# Shaping a minibinder against an actinomycete carrier domain

A phenylalanine stood out on the target, a carrier domain-containing protein from Actinomycetes. In the modelled complex, two helices of a 79-residue minibinder met around its ring, beside a hydrophobic patch edged with charges. Nothing here was measured: structures and binding outcomes alike were computational predictions.

Target sequence: MGADNKARIREFVLDNIAETELADSDDIFERGLVRSMFVMQLVVFVEQEFGVQVTGDDLQFDHFRSVDRVDELVARKLAAV

Starting binder: SRSKEELEDIRIAFRFMGERFVELLRKEENLSPEEIVEELKDWAEDFAKSLGEIYPDSYDEWLKVIQEELERMIEEILQ

Co-folded model of the target and the binder:
Amino acid sequence: MGADNKARIREFVLDNIAETELADSDDIFERGLVRSMFVMQLVVFVEQEFGVQVTGDDLQFDHFRSVDRVDELVARKLAAV
Amino acid sequence: SRSKEELEDIRIAFRFMGERFVELLRKEENLSPEEIVEELKDWAEDFAKSLGEIYPDSYDEWLKVIQEELERMIEEILQ
């Protein structure tokens, strides 16, 4: 279940970059794999895909910098439900 | 240094996330406009810290952009 969620996040990120390889820990903004505006698509994706609200302190780049970071955010939001 | 396009991307992302932050505060809290402004300023400080880790070499450039956008948002809230 958790591994399935991370795979869905990884697939979304890979579909939006030109690269075919990406480590889950790779910083997609610092490495320039995406423009900073991509964070907006990640927020919408997380809310729609997992049925959670991205609220308060979640609205920070730190939570979207890698597949690992997004998976951590999703796990926290789902656990709080 | 950052290109004009990259600085604009940062401004747009800041506005997007900041507006959502304010929107959620208004829906889920009974805050005065002044209290919302204080929460937004705290949020913006953390936003800038995050960007400092991602784009350290252009700190002065994007920080100016963020500060200008923050001031616009504050004016809108207190209007």

Each step swapped binder residues in the incumbent, the best design so far.

## Step 1: L24S+Y55T

Binder L24, in helix 1, rested on target T55, while loop residue Y55 grazed target F29 and S36. With both swaps, predicted binding was about the same, and the incumbent stayed. S24 kept its contact and hydrogen-bonded to the target's G56 backbone, but T55 of the binder found no steady partner, and binder A13 left the central phenylalanine, target F61. Gains and losses may have cancelled.

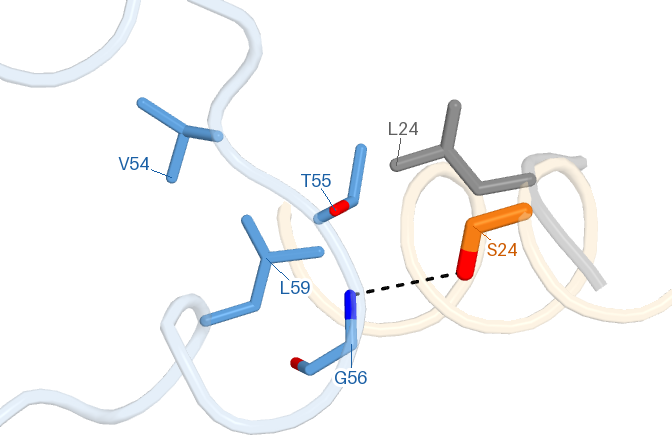
L24S, with the old side chain gray, the new one orange, and target V54, T55, G56 and L59 blue. These views use one predicted model apiece and draw its polar contacts as dashes; the discussion ignores those that don't recur across predictions.

## Step 2: S50A+I54F

In helix 2, S50 touched target D62, and I54 nestled among target F29, E30, F61 and R65. The pair was computed to be highly detrimental and was dropped. No reliable binding arrangement emerged. The ring may have crowded its niche, though the lost hydroxyl could also have mattered.

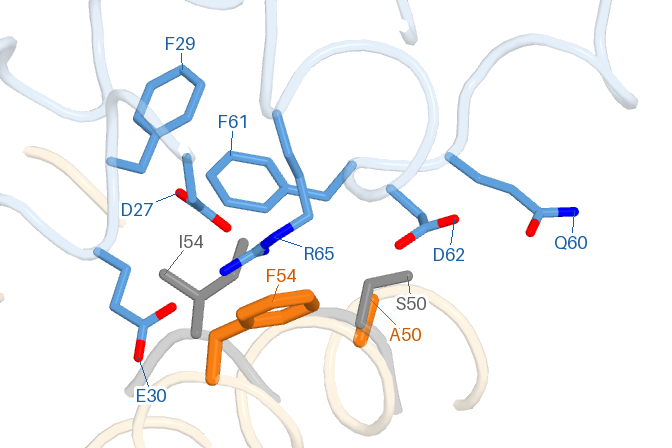
S50A+I54F with target D27, F29, E30, Q60, F61, D62 and R65.

## Step 3: D46E+S50E

Along helix 2, D46 lay near target D57, and S50 against target D62. The variant was predicted to bind far less strongly and could not be placed with confidence. Two long acidic side chains were plausibly repelled by this acidic edge.

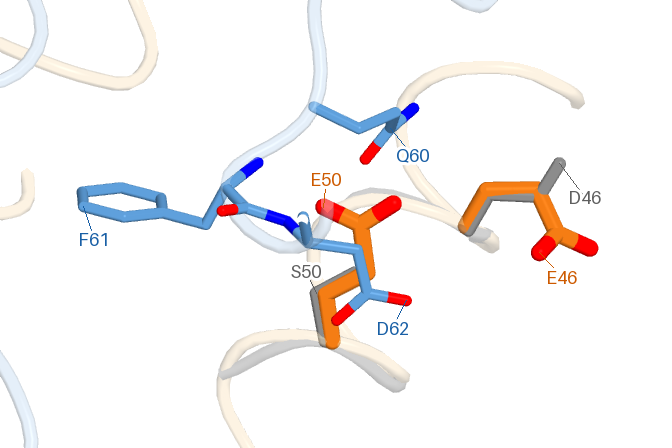
D46E+S50E laid onto the earlier pose, with target Q60, F61 and D62.

## Step 4: D9L

D9, in helix 1, formed a salt bridge with target R35, touched M37 and hydrogen-bonded through its backbone to S36. With leucine there, modelled engagement was impaired. The complex became uncertain, perhaps because leucine could not pair with the arginine's charge.

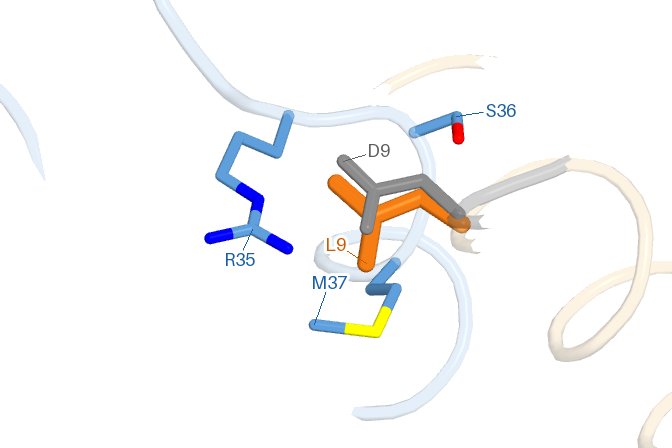
D9L laid onto the earlier pose, with target R35, S36 and M37.

## Step 5: F16L+I54L

F16, in helix 1, covered target M40 and V43, while I54 filled the niche beside target F61. The two leucines made a far inferior binder in the prediction, with no dependable placement. Both sites remained hydrophobic, suggesting that size or shape mattered at one or both.

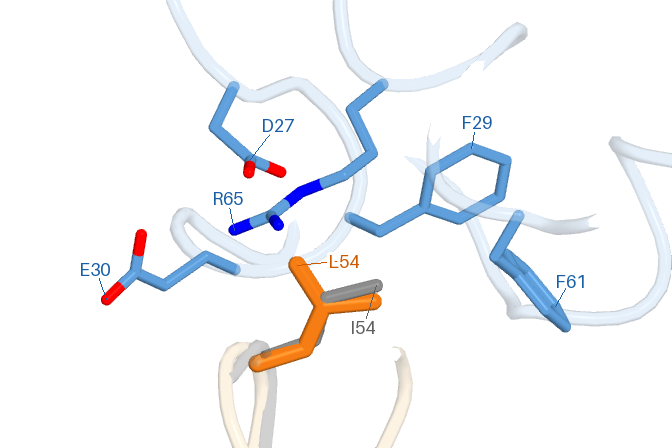
I54L laid onto the earlier pose, with target D27, F29, E30, F61 and R65.

## Step 6: I54R

This swap changed only the isoleucine lying against target F29, E30, F61 and R65. It rendered the binder far less potent by computation, and its position unclear. Although target E30 offered an opposite charge, arginine probably suited neither the aromatic rings nor target R65.

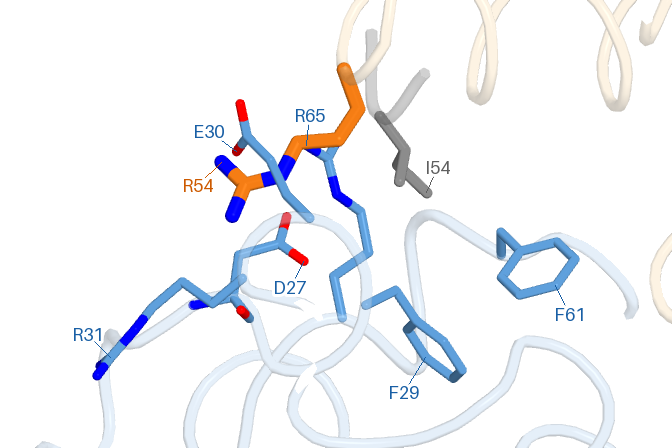
I54R laid onto the earlier pose, with target D27, F29, E30, R31, F61 and R65.

## Step 7: R20I

R20, in helix 1, stretched across target V43 and L59 to a salt bridge with E47. With isoleucine in place, predicted binding was much worse. No trustworthy complex resulted; a short, branched hydrocarbon presumably could not replace a long chain with a charged tip.

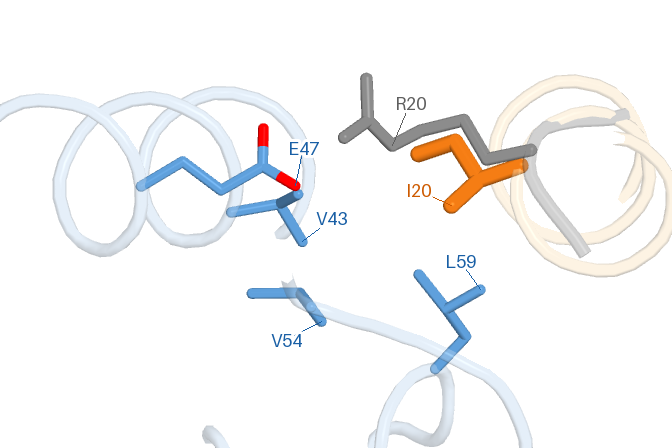
R20I laid onto the earlier pose, with target V43, E47, V54 and L59.

## Step 8: Q67L

Q67, in helix 3, had no lasting contact with the target. The swap was computed to be highly beneficial, and the variant became the incumbent. L67 also stayed off the interface, but binder Y55 gained a hydrogen bond to target S36. Leucine may have steadied the helical bundle, though the contacts alone did not explain so large a gain.

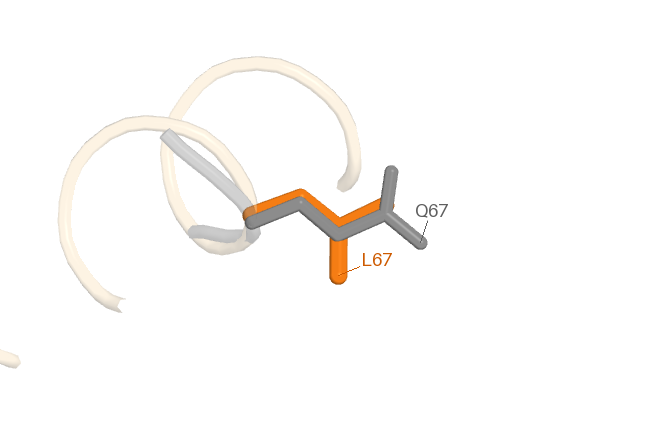
Q67L, with no target residue near enough to draw.

## Step 9: E5R

E5, early in helix 1, formed a salt bridge with target R35. The variant was expected to bind far less strongly. R5 still touched that arginine, but attraction had probably turned to repulsion. Binder I12 also lost target M37, and binder Y55 its new hydrogen bond.

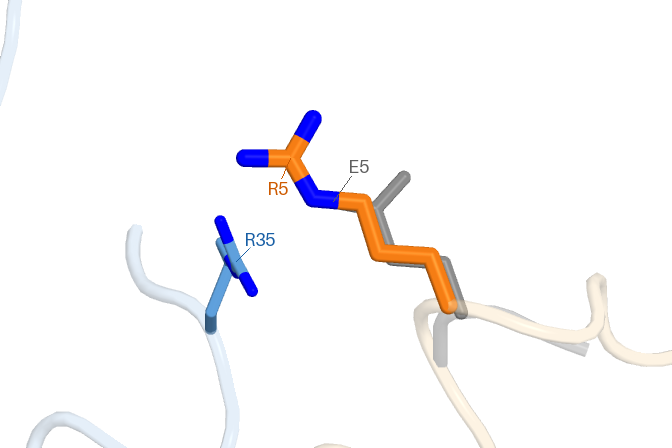
E5R with target R35.

## Step 10: R20K+L51M

Binder R20 paired with target E47 and touched L59, while L51, in helix 2, leaned on target F61. Together the swaps impaired predicted engagement. K20 kept those contacts and added target V43 and V54, and M51 still met the ring. However, binder M17 lost target F64, and binder W43 no longer packed against target L59. Either swap might have disturbed these neighbours.

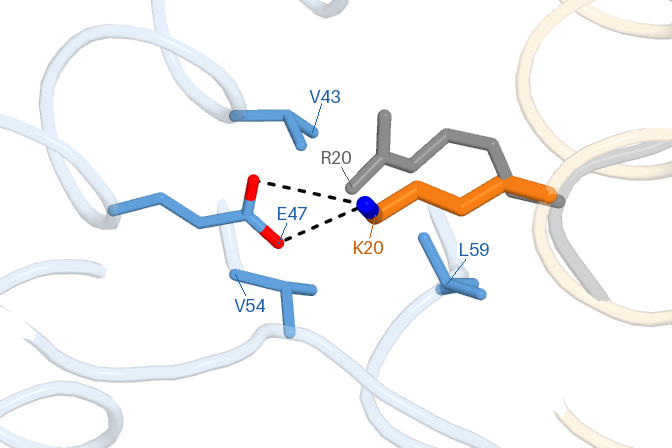
R20K with target V43, E47, V54 and L59.

## Step 11: W43H+I54V

W43, in helix 2, lay over target L59 and Q60 and hydrogen-bonded with both; I54 adjoined target F29 and F61. The result was a far inferior binder by prediction, without a convincing bound arrangement. Both side chains shrank, and either could have left a gap.

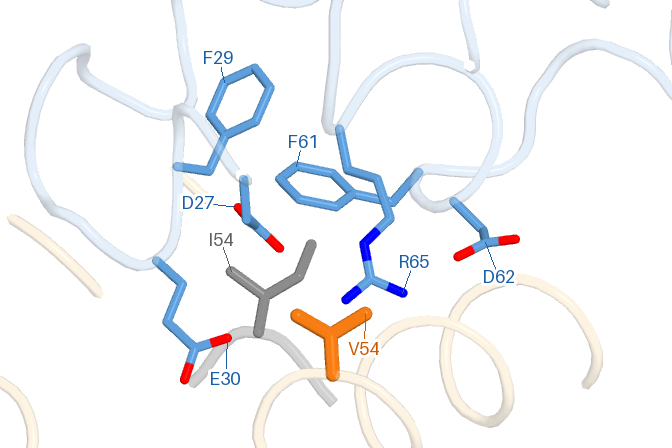
I54V with target D27, F29, E30, F61, D62 and R65.

## Step 12: I12L+D46K

I12, in helix 1, touched target M37 and M40, while D46 faced the like charge of target D57. The pair rendered the binder more potent in the model and was carried forward. L12 merely brushed target M40, but K46 formed a salt bridge with target D57, and binder S50 gained a hydrogen bond to the target's D62 backbone. Charge reversal seemed the likelier cause, although it was not tested alone.

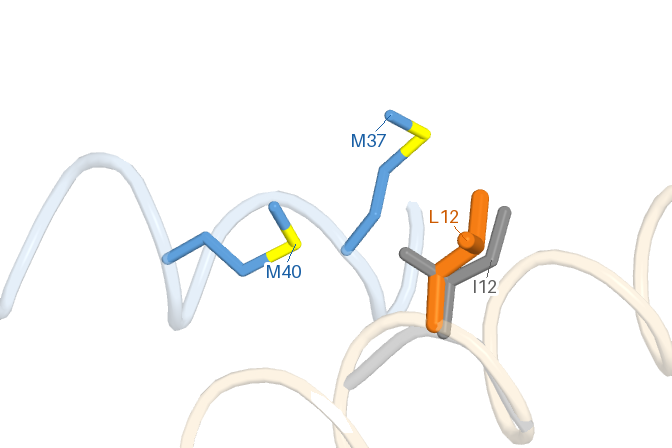
I12L with target M37 and M40.

## Step 13: F16I+R20H

Binder F16 covered target M40 and V43, and binder R20 spanned target V43, L59 and E47. With both replaced, predicted binding was much worse. Neither new residue reached target V43, and H20 offered target E47 a hydrogen bond instead of a salt bridge. Other contacts shifted, with binder M17 trading target F64 for M40. The shorter side chains probably covered the patch poorly.

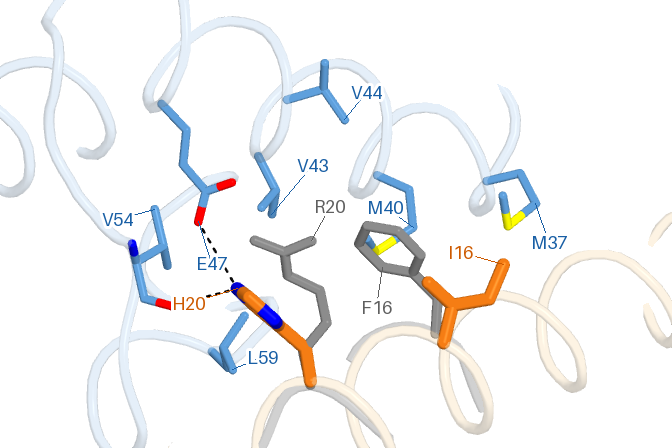
F16I+R20H with target M37, M40, V43, V44, E47, V54 and L59.

## Step 14: L24G+L40F

Binder L24 touched target T55, whereas L40, in helix 2, had no steady target partner. The pair was computed to be beneficial and joined the incumbent. Neither G24 nor F40 held a target contact, so the interface offered no explanation; altered packing within the binder was one possibility.

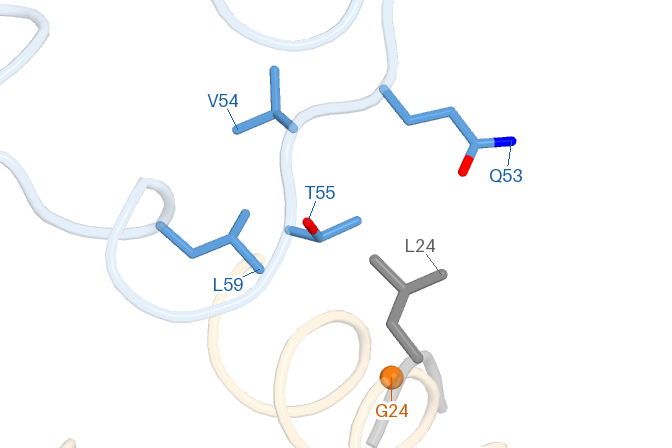
L24G with target Q53, V54, T55 and L59.

## Step 15: R20K

Binder R20 still crossed target V43 and L59 to reach E47. The lysine variant was predicted to bind about as strongly and was not adopted. K20 retained the packing and salt bridge and added target V54, suggesting that either long cation served. This cast suspicion on L51M in step 10, although the incumbent had since changed.

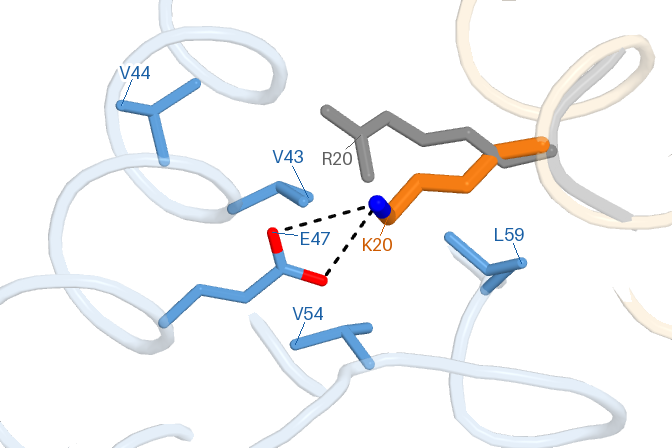
R20K with target V43, V44, E47, V54 and L59.

## Step 16: M17L

M17, in helix 1, reached among target V39, L59, Q60 and F64. With leucine, modelled engagement was preserved, and the incumbent stayed. L17 touched only target V39 and L59, so that hydrophobic contact was apparently sufficient.

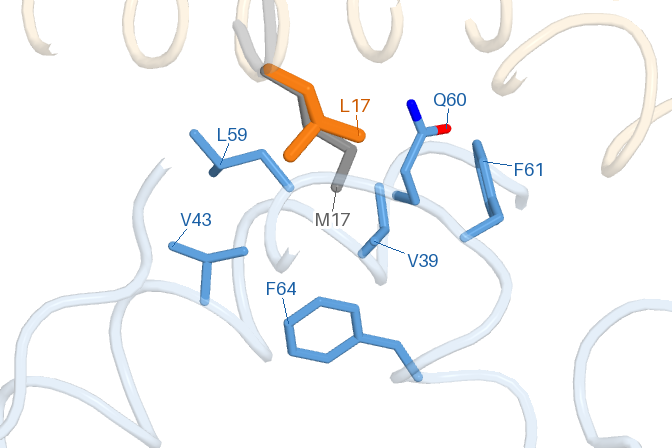
M17L with target V39, V43, L59, Q60, F61 and F64.

## Step 17: F21Y+L70Y

F21, in helix 1, lay against target G56, while L70, in helix 3, was off the interface. The tyrosines gave a roughly equivalent binder by prediction and were not kept. Y21 held the same contact, and Y70 made none. Binder K46 lost its salt bridge to target D57, hinting that the bridge itself was dispensable.

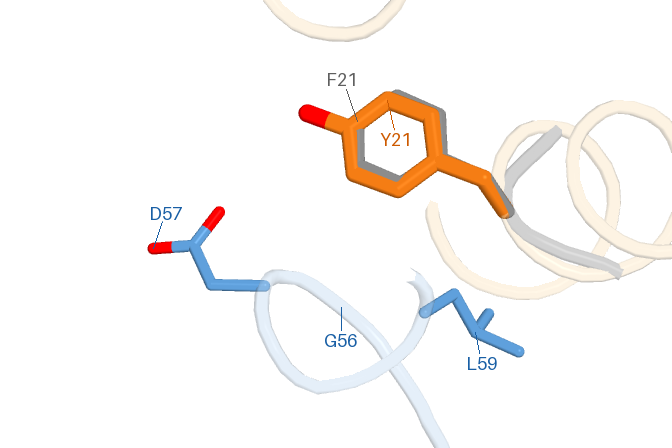
F21Y with target G56, D57 and L59.

## Step 18: R20K+W43Q

Binder R20 paired with target E47, and binder W43 covered target L59 and Q60. The swaps rendered the binder far less potent in the computation. K20 kept its salt bridge, and Q43 still hydrogen-bonded to the target's L59 backbone, but the ring's packing vanished. Binder A13, F47 and Y55 also lost contacts. Since R20K alone had been neutral on this incumbent, losing tryptophan was the likely cause.

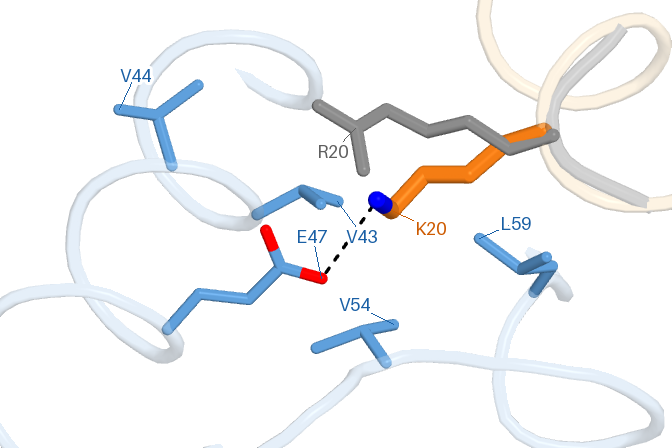
R20K with target V43, V44, E47, V54 and L59.

## The resulting design

The best design carried I12L+L24G+L40F+D46K+Q67L. It was predicted to bind far better than the start, with a confidently modelled interface.

Final binder: SRSKEELEDIRLAFRFMGERFVEGLRKEENLSPEEIVEEFKDWAEKFAKSLGEIYPDSYDEWLKVILEELERMIEEILQ

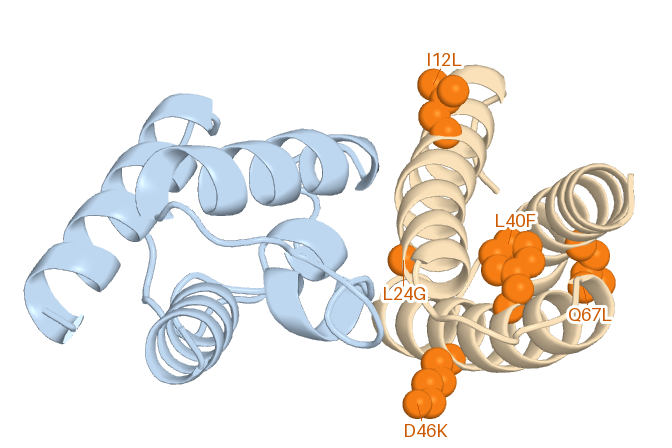
The final complex, with the target pale blue, the binder pale orange and the changed side chains as orange spheres.

## What this target wants

The predictions favored a closely fitted hydrophobic centre: binder F16 over target M40 and V43, binder W43 over target L59 and Q60, and binder A13, F47, L51 and I54 around target F61. Every variant altering binder position 16, 43 or 54 fared far worse, though most carried a second swap. Position 17 accepted methionine or leucine, and position 24 needed no bulk.

At the rim, they favored complementary charge: acids at binder positions 5 and 9 near target R35, arginine or lysine at 20 for target E47, and probably lysine rather than an acid at 46 near target D57. Away from the interface, they favored leucine at 67 and, alongside L24G, phenylalanine at 40. The changes to avoid were placing like charges face to face, putting arginine at 54, shortening the side chain at 20 and shrinking the central aromatic residues.